# Shaping a minibinder against a rubredoxin-like domain-containing protein

The surface that the binder covers consists of a polar loop and neighboring β-strands, where charged side chains lie among aromatic and other nonpolar ones. It belongs to a rubredoxin-like domain-containing protein from Bacteroidota. The 67-residue binder meets it with its second and third helices and the long loop between them. All structures and binding effects described here are predicted by a model and are not experimental results.

Target: MVTPHYTEEYYCTKCKESKNRFDVDKTWICPVCGSYVHIRIITEDKDQACIRILPKDLKPDDYILMNRNDQYRQIFAVKELDDKIQLNVEKYGSWRIPKNMYVLKLIGGWYIKKAGGKL

Starting binder: HAFLRIIAGMSFDAAMDWFTDMIRRRRLARRLARGGSEEEEAYGEEEMNEEDEENQDAFWRWLAANQ

This is the structural model for those sequences.
Amino acid sequence: MVTPHYTEEYYCTKCKESKNRFDVDKTWICPVCGSYVHIRIITEDKDQACIRILPKDLKPDDYILMNRNDQYRQIFAVKELDDKIQLNVEKYGSWRIPKNMYVLKLIGGWYIKKAGGKL
Amino acid sequence: HAFLRIIAGMSFDAAMDWFTDMIRRRRLARRLARGGSEEEEAYGEEEMNEEDEENQDAFWRWLAANQ
Repeated sequence: MVTPHYTEEYYCTKCKESKNRFDVDKTWICPVCGSYVHIRIITEDKDQACIRILPKDLKPDDYILMNRNDQYRQIFAVKELDDKIQLNVEKYGSWRIPKNMYVLKLIGGWYIKKAGGKL
Repeated sequence: HAFLRIIAGMSFDAAMDWFTDMIRRRRLARRLARGGSEEEEAYGEEEMNEEDEENQDAFWRWLAANQ
């Protein structure tokens, strides 16, 4: 099996610094300023900005990446269960995940200053 | 859970990719078998069947134990 080419780069827009994965991969916030680390997702046909957040903080109409070789999918509901969060995911169905499992959320394209949606 | 042997040598990212793709394919196949289409899952409301839910719970436990 050939793994698709996939790279992540980590950047704090507030501090204007690249970050190493090991420095951010427990909380996915910048250790200096506490803002979400912006994650540049680079594949052969993607160059986009994401953050990793806890599922309780996702909202309807957010777009997520469930795995590296998937396309971004819209979520339509976020429901808290006793021990899990349920996401209703476009073209997949209900997805029940641990409350402490970080999820990639799309925030925009990556090129100039890299945080910006056009909205 | 037989899939645990399949993923035991994978990185966590590769295991996540493999597992979520396997569940997605199983769910799509069941939808198509009952006369649905890929596009008909408009609001993401399809419930996971009991077998897939049990496998997913086992997968979450595997991830937690191997972190």

Each design mutates the binder and is compared with the parent sequence, the best one so far.

## Polar contacts of helix 2 and the loop

The first design, E39->D, shortens a loop residue that forms a salt bridge with the target's K91. It is predicted to impair binding, and the model cannot place the binder reliably. Aspartate keeps the charge but may lack the reach.

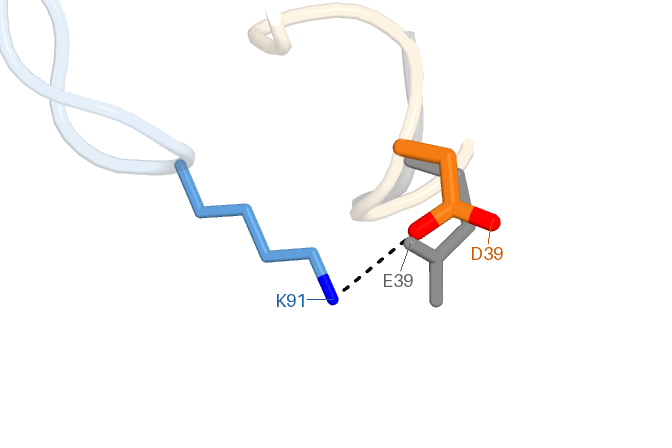
E39->D beside the target's K91, with the old side chain gray, the new one orange and target residues blue. Throughout, dashed lines are the polar contacts of just the one model drawn; the text follows the consensus of the predictions, so the two can differ.

D21->F replaces a helix 2 residue that only grazes the target's N67. The predicted loss is large, with no dependable binding geometry. So slight a contact explains little, though a bulky ring may suit this polar spot poorly.

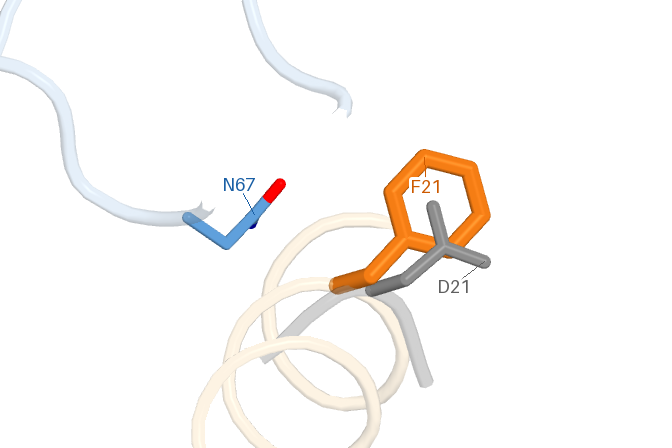
D21->F beside the target's N67.

In T20->F/G44->L, the helix 2 threonine hydrogen-bonds to the target's N67, and the loop glycine pairs backbone to backbone with its S94. The pair is predicted to be severely damaging, leaving the binder's position uncertain. Either larger side chain could crowd the interface.

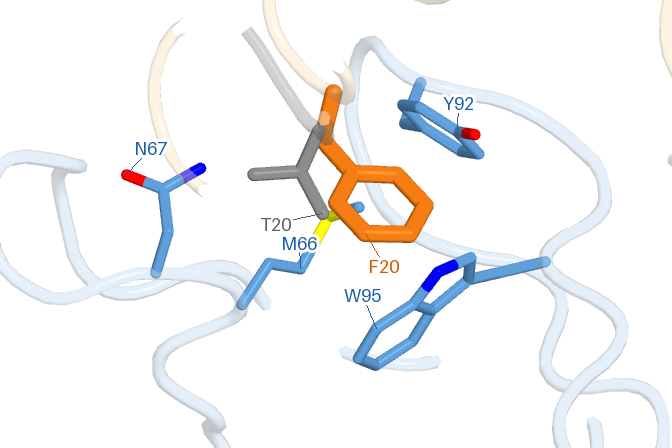
T20->F with the target's M66, N67, Y92 and W95.

D17->L/E47->L removes two acids: D17 on helix 2 holds the target's R68 by a salt bridge and a hydrogen bond to its backbone, while E47 in the loop pairs with its R96. Predicted binding falls sharply, and no credible complex emerges. Leucine can replace neither charge pair, although the two effects cannot be separated.

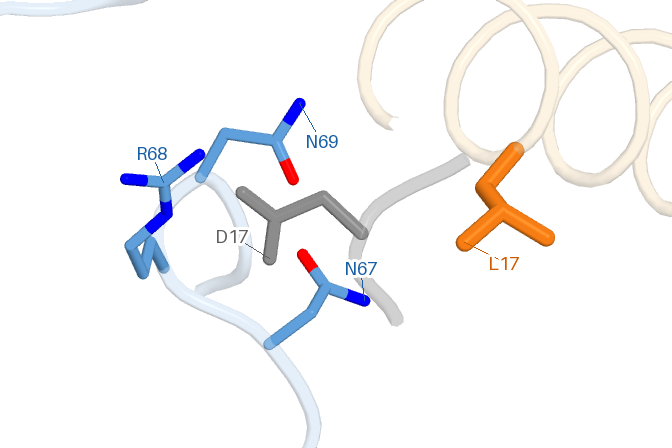
D17->L, laid onto the parent's pose, with the target's N67, R68 and N69.

## Where helix 2 meets the target's Y92

R24->K changes an arginine that rests against the target's Y92, close to the like charge of its R73. This mutation is predicted to be advantageous and enters the parent sequence. Lysine keeps both neighbors but adds a salt bridge to the target's D70, a hydrogen bond to N67 and contact with M66. Its compact charged tip probably fits where arginine's broad one does not.

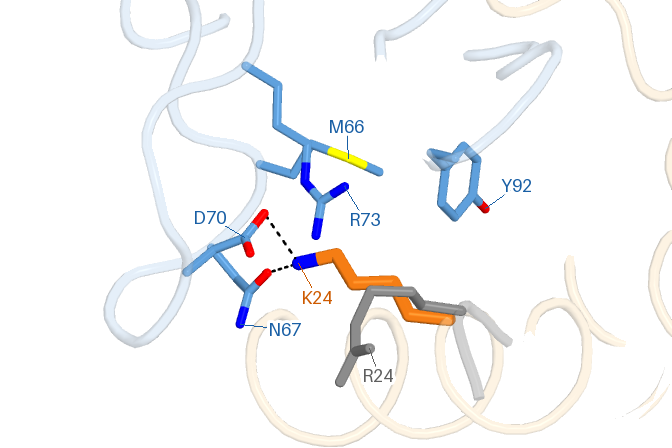
R24->K among the target's M66, N67, D70, R73 and Y92.

A14->V/K24->E enlarges a helix 2 alanine that skims the target's V2 and R68, and reverses the charge facing its D70. A large predicted loss follows, without a trustworthy placement. Repulsion from D70 is a plausible cause, though valine may contribute.

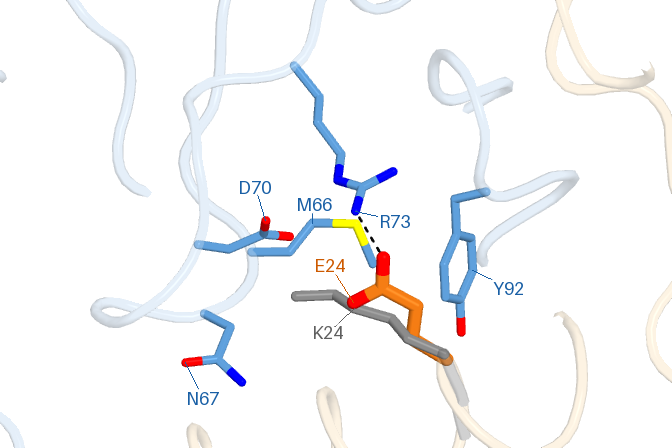
K24->E with the target's N67, D70 and R73.

K24->M/E41->R/E46->I alters the same lysine and two loop glutamates, whose backbones bond to the target's K91 and S94, respectively. The combination is predicted to impair binding greatly, and the model finds no convincing arrangement. Methionine cannot pair with the target's D70, and arginine brings positive charge toward K91; either may matter.

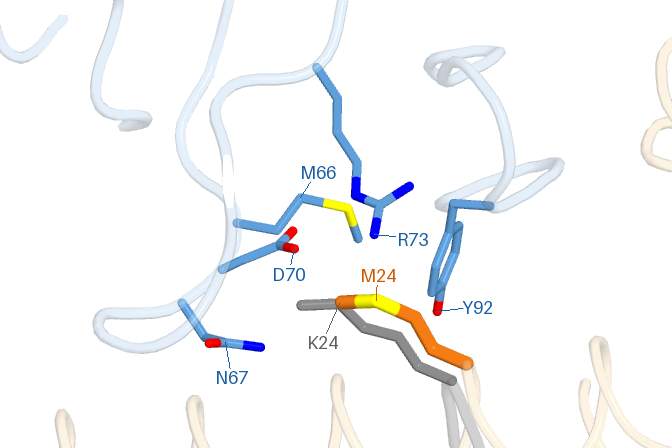
K24->M with the target's M66, D70 and Y92.

K24->R/E41->D/M48->F restores the original arginine, shortens the glutamate lying against the target's K91, and replaces a loop methionine at the fringe of its Y92 and S94. The result is a predicted loss. Arginine gives up the bonds to the target's D70 and N67, aspartate loses K91 and nears the acidic E90, and phenylalanine finds no lasting partner. The earlier comparison at position 24 suggests that arginine bears part of the cost.

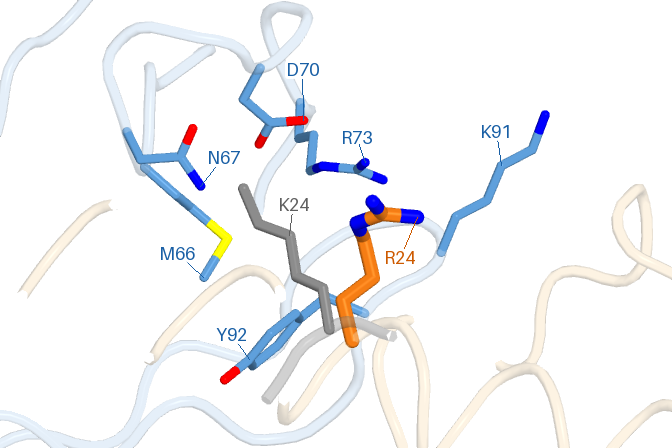
K24->R with the target's N67, D70, R73 and Y92.

## Along the target's strand edge

In R27->Y/E46->D/E47->K, the helix 2 arginine touches the target's Y92 and G93 and bonds to its S94 backbone; the loop glutamates engage its S94 and R96. These mutations are predicted to be highly damaging, with no reliable model of the complex. One suspect is lysine 47, which would turn attraction to R96 into repulsion.

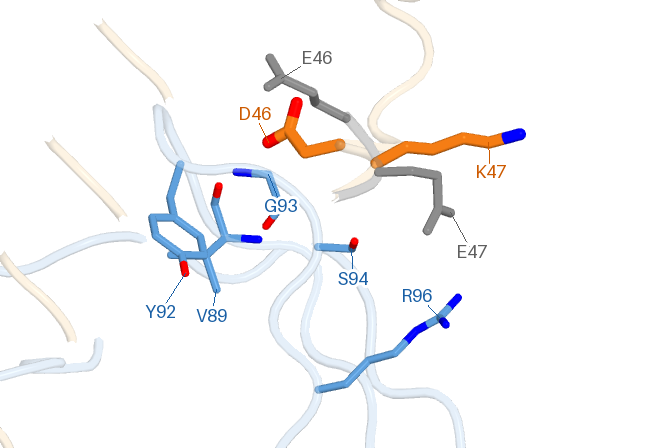
E46->D/E47->K, laid onto the parent's pose, with the target's S94 and R96.

E41->L/M48->P changes the loop glutamate lying against the target's K91 and Y92, along with the marginally engaged methionine. Binding is predicted to suffer badly. Leucine keeps only the backbone bond to K91, and proline merely brushes the target's R96. Lost packing or a distorted loop could be responsible.

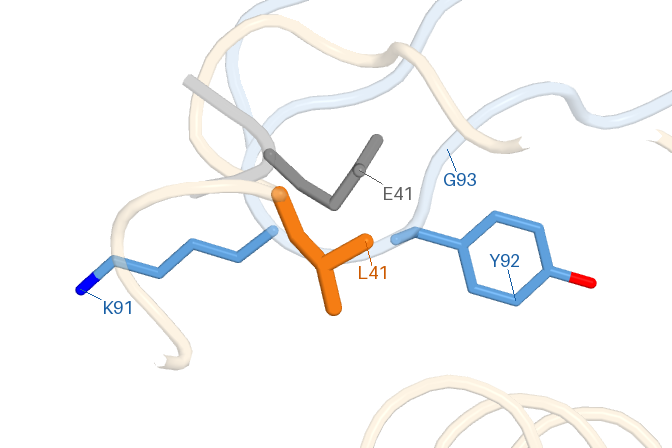
E41->L with the target's K91, Y92 and G93.

T20->I/Y43->S/G44->P replaces the threonine against the target's M66 and N67, a loop tyrosine that scarcely reaches its F76 and N88, and the glycine paired with its S94. The model gives a predicted gain, and all three mutations are carried forward. Isoleucine extends to the target's W95, proline settles against F76 and N88 while retaining the backbone bond, and serine makes little contact. Better nonpolar packing and a stiffer loop may both help.

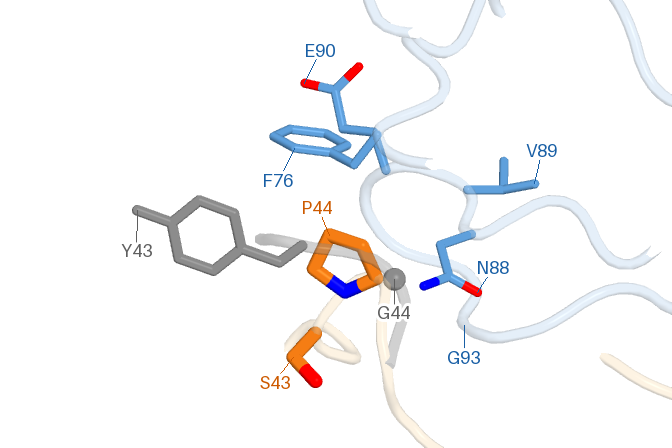
G44->P and Y43->S with the target's F76, N88 and G93.

## The inward face of helix 2 and its neighbors

K24->S trims the lysine that bonds to the target's N67 and D70. It is predicted to impair binding. Serine retains only contact with the target's Y92. Escaping the like charge of R73 apparently does not repay the lost bonds.

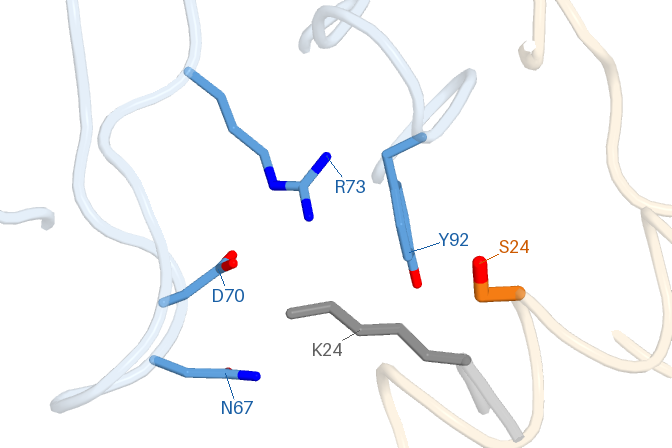
K24->S with the target's N67, D70, R73 and Y92.

M16->F/E53->Q changes a helix 2 methionine touching the target's M101 and a helix 3 glutamate that, in this parent, hardly contacts its R96. The pair is predicted to be tolerated, with no clear change, and is not retained. Phenylalanine adds contact with the target's W95, while glutamine stays peripheral. Both could be neutral, or their effects could cancel.

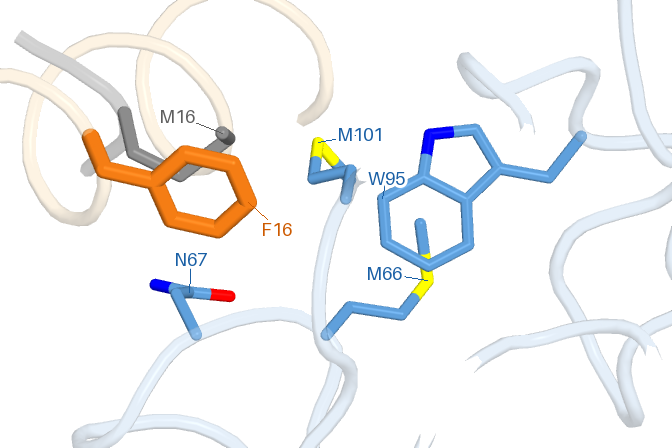
M16->F with the target's W95 and M101.

I20->F/S43->E/P44->L replaces the isoleucine against the target's M66, N67 and W95, the lightly engaged serine, and the proline against its F76 and N88. A steep predicted loss results. Phenylalanine keeps only W95, both new loop residues disengage, and the binder's E46 loses its backbone pairing with the target's S94. As with the earlier F20/L44 combination, excess bulk is a likely problem.

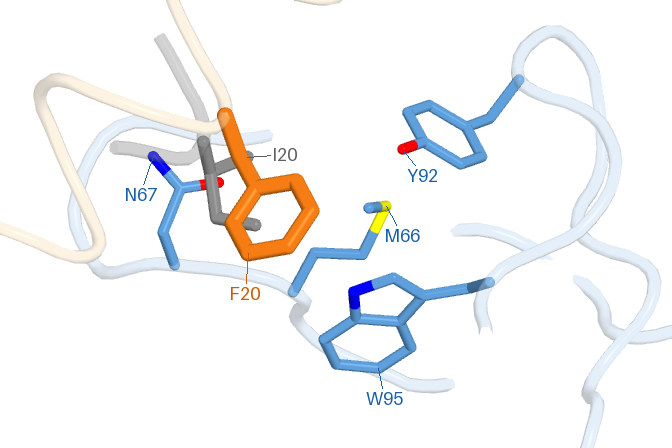
I20->F with the target's M66, N67 and W95.

D13->G/R27->A strips two helix 2 side chains: the aspartate pairs with the target's R21 and touches R68, and the arginine lies against its Y92 and bonds to that residue's backbone. This is predicted to be very damaging, and the binder's placement becomes doubtful. Besides removing contacts, the mutations may loosen the helix, since glycine disfavors that structure.

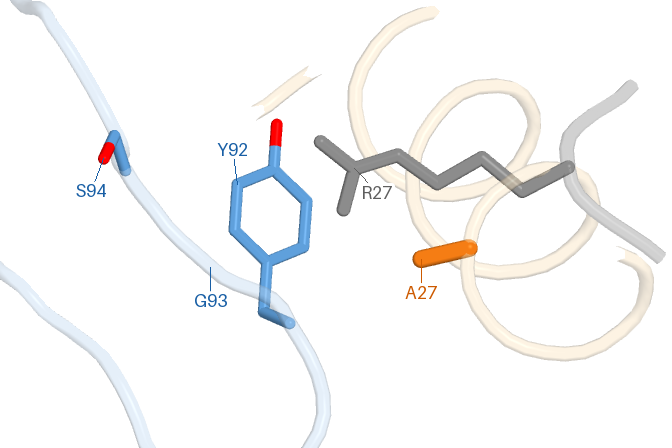
R27->A with the target's Y92, G93 and S94.

## The patch around the target's F76

P44->A removes the ring that sits against the target's F76 and N88, at a residue whose backbone bonds to its S94. The mutation is predicted to impair binding. Alanine still touches F76 and N88 and adds V89, but the backbone bond disappears. With packing largely preserved, proline's advantage may lie in restraining the loop.

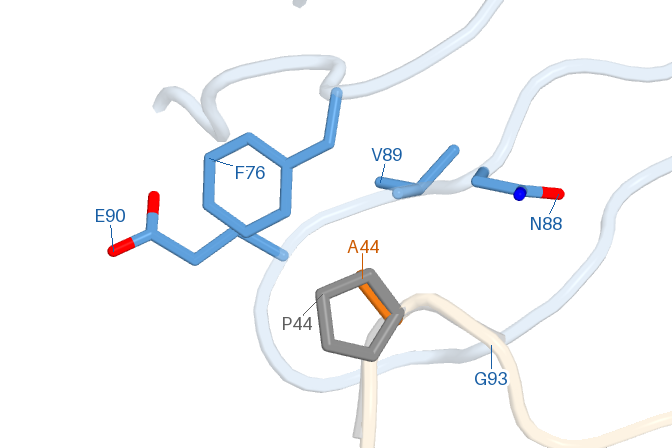
P44->A with the target's F76, N88 and V89.

M16->F/E45->Y revisits the methionine against the target's M101 and replaces a loop glutamate in faint contact with its N88. The pair is predicted to improve binding and joins the parent sequence. Phenylalanine keeps M101, tyrosine lies against the target's F76 and N88, and the binder's P44 trades its backbone bond with S94 for one to N88. The new aromatic packing is an appealing explanation, but neither mutation is tested alone.

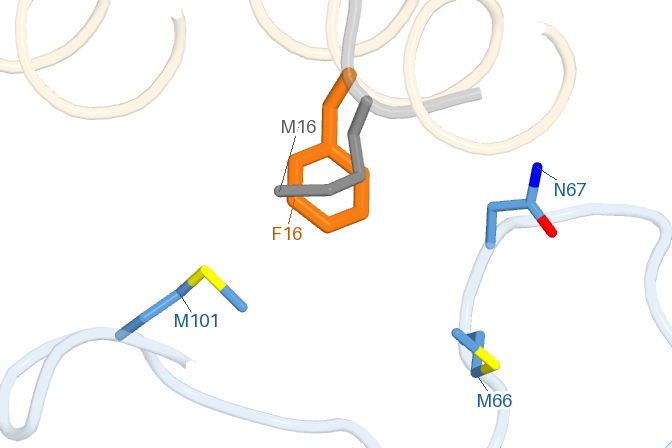
M16->F with the target's M66, N67 and M101.

## Helix 3 and the target's basic residues

E53->Q neutralizes a glutamate that, in the current parent, forms salt bridges with the target's K84 and R96. The predicted loss is large. Glutamine barely reaches either, so the charge appears important. The same mutation was tolerated alongside M16->F when E53 was scarcely engaged, suggesting that its cost depends on the surrounding design.

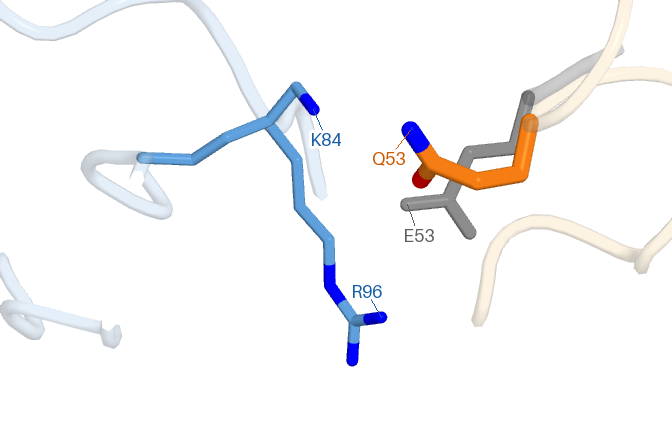
E53->Q with the target's K84 and R96.

D17->T/E46->Y/E53->R replaces the acid holding the target's N67 and R68, the glutamate bonded to its S94, and the acid bridging its K84 and R96. The design is predicted to be damaging. Threonine makes only glancing contact, tyrosine keeps the backbone pairing with S94, and arginine faces the like charge of R96. Lost charge complementarity is the likely reason, though no single mutation can be blamed.

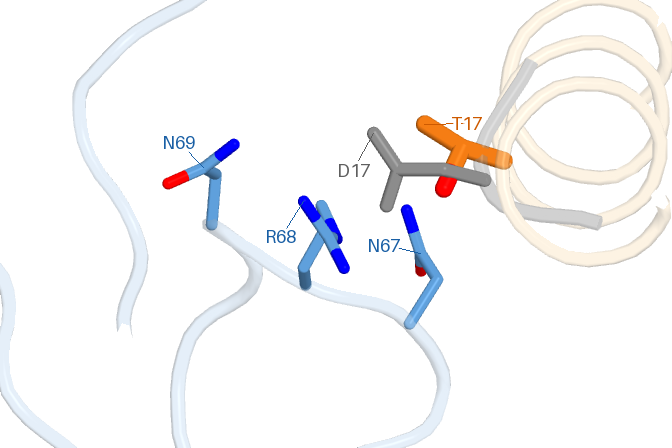
D17->T with the target's N67, R68 and N69.

## What this surface favors

The best design carries M16->F/T20->I/R24->K/Y43->S/G44->P/E45->Y. It is predicted to bind far better than the starting sequence, and its interface is modelled with confidence.

Best binder: HAFLRIIAGMSFDAAFDWFIDMIKRRRLARRLARGGSEEEEASPYEEMNEEDEENQDAFWRWLAANQ

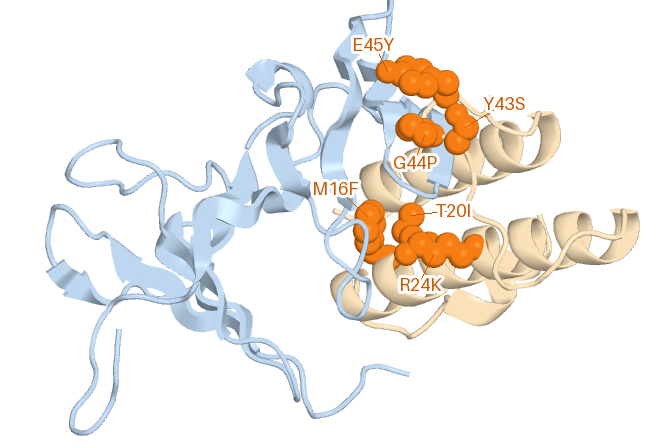
The final complex, with the target pale blue, the binder pale orange and side chains that differ from the start as orange spheres.

Single mutations give the clearest guidance. The predictions favor lysine at binder position 24, reaching the target's D70 and N67; proline at 44, against its F76 and N88; and glutamate at 53, between its K84 and R96. They also prefer glutamate to aspartate at 39, and aspartate to phenylalanine at 21.

Combined mutations suggest keeping acids at binder positions 13, 17, 41 and 47, facing the target's R21, R68, K91 and R96, respectively, and arginine at 27, against its Y92. The favored nonpolar contacts place isoleucine 20 against the target's M66 and W95, phenylalanine 16 by M101, and tyrosine 45 by F76. The backbone pairing of binder E46 with target S94 persists, as do the untested contacts of binder Q56, D57 and W60 with the target's K84 and its stretch from W95 to M101.

The predictions argue against neutralizing or reversing paired charges, and against combining phenylalanine at 20 with leucine at 44. They favor nonpolar side chains sized to their sites, with the surrounding salt bridges left intact.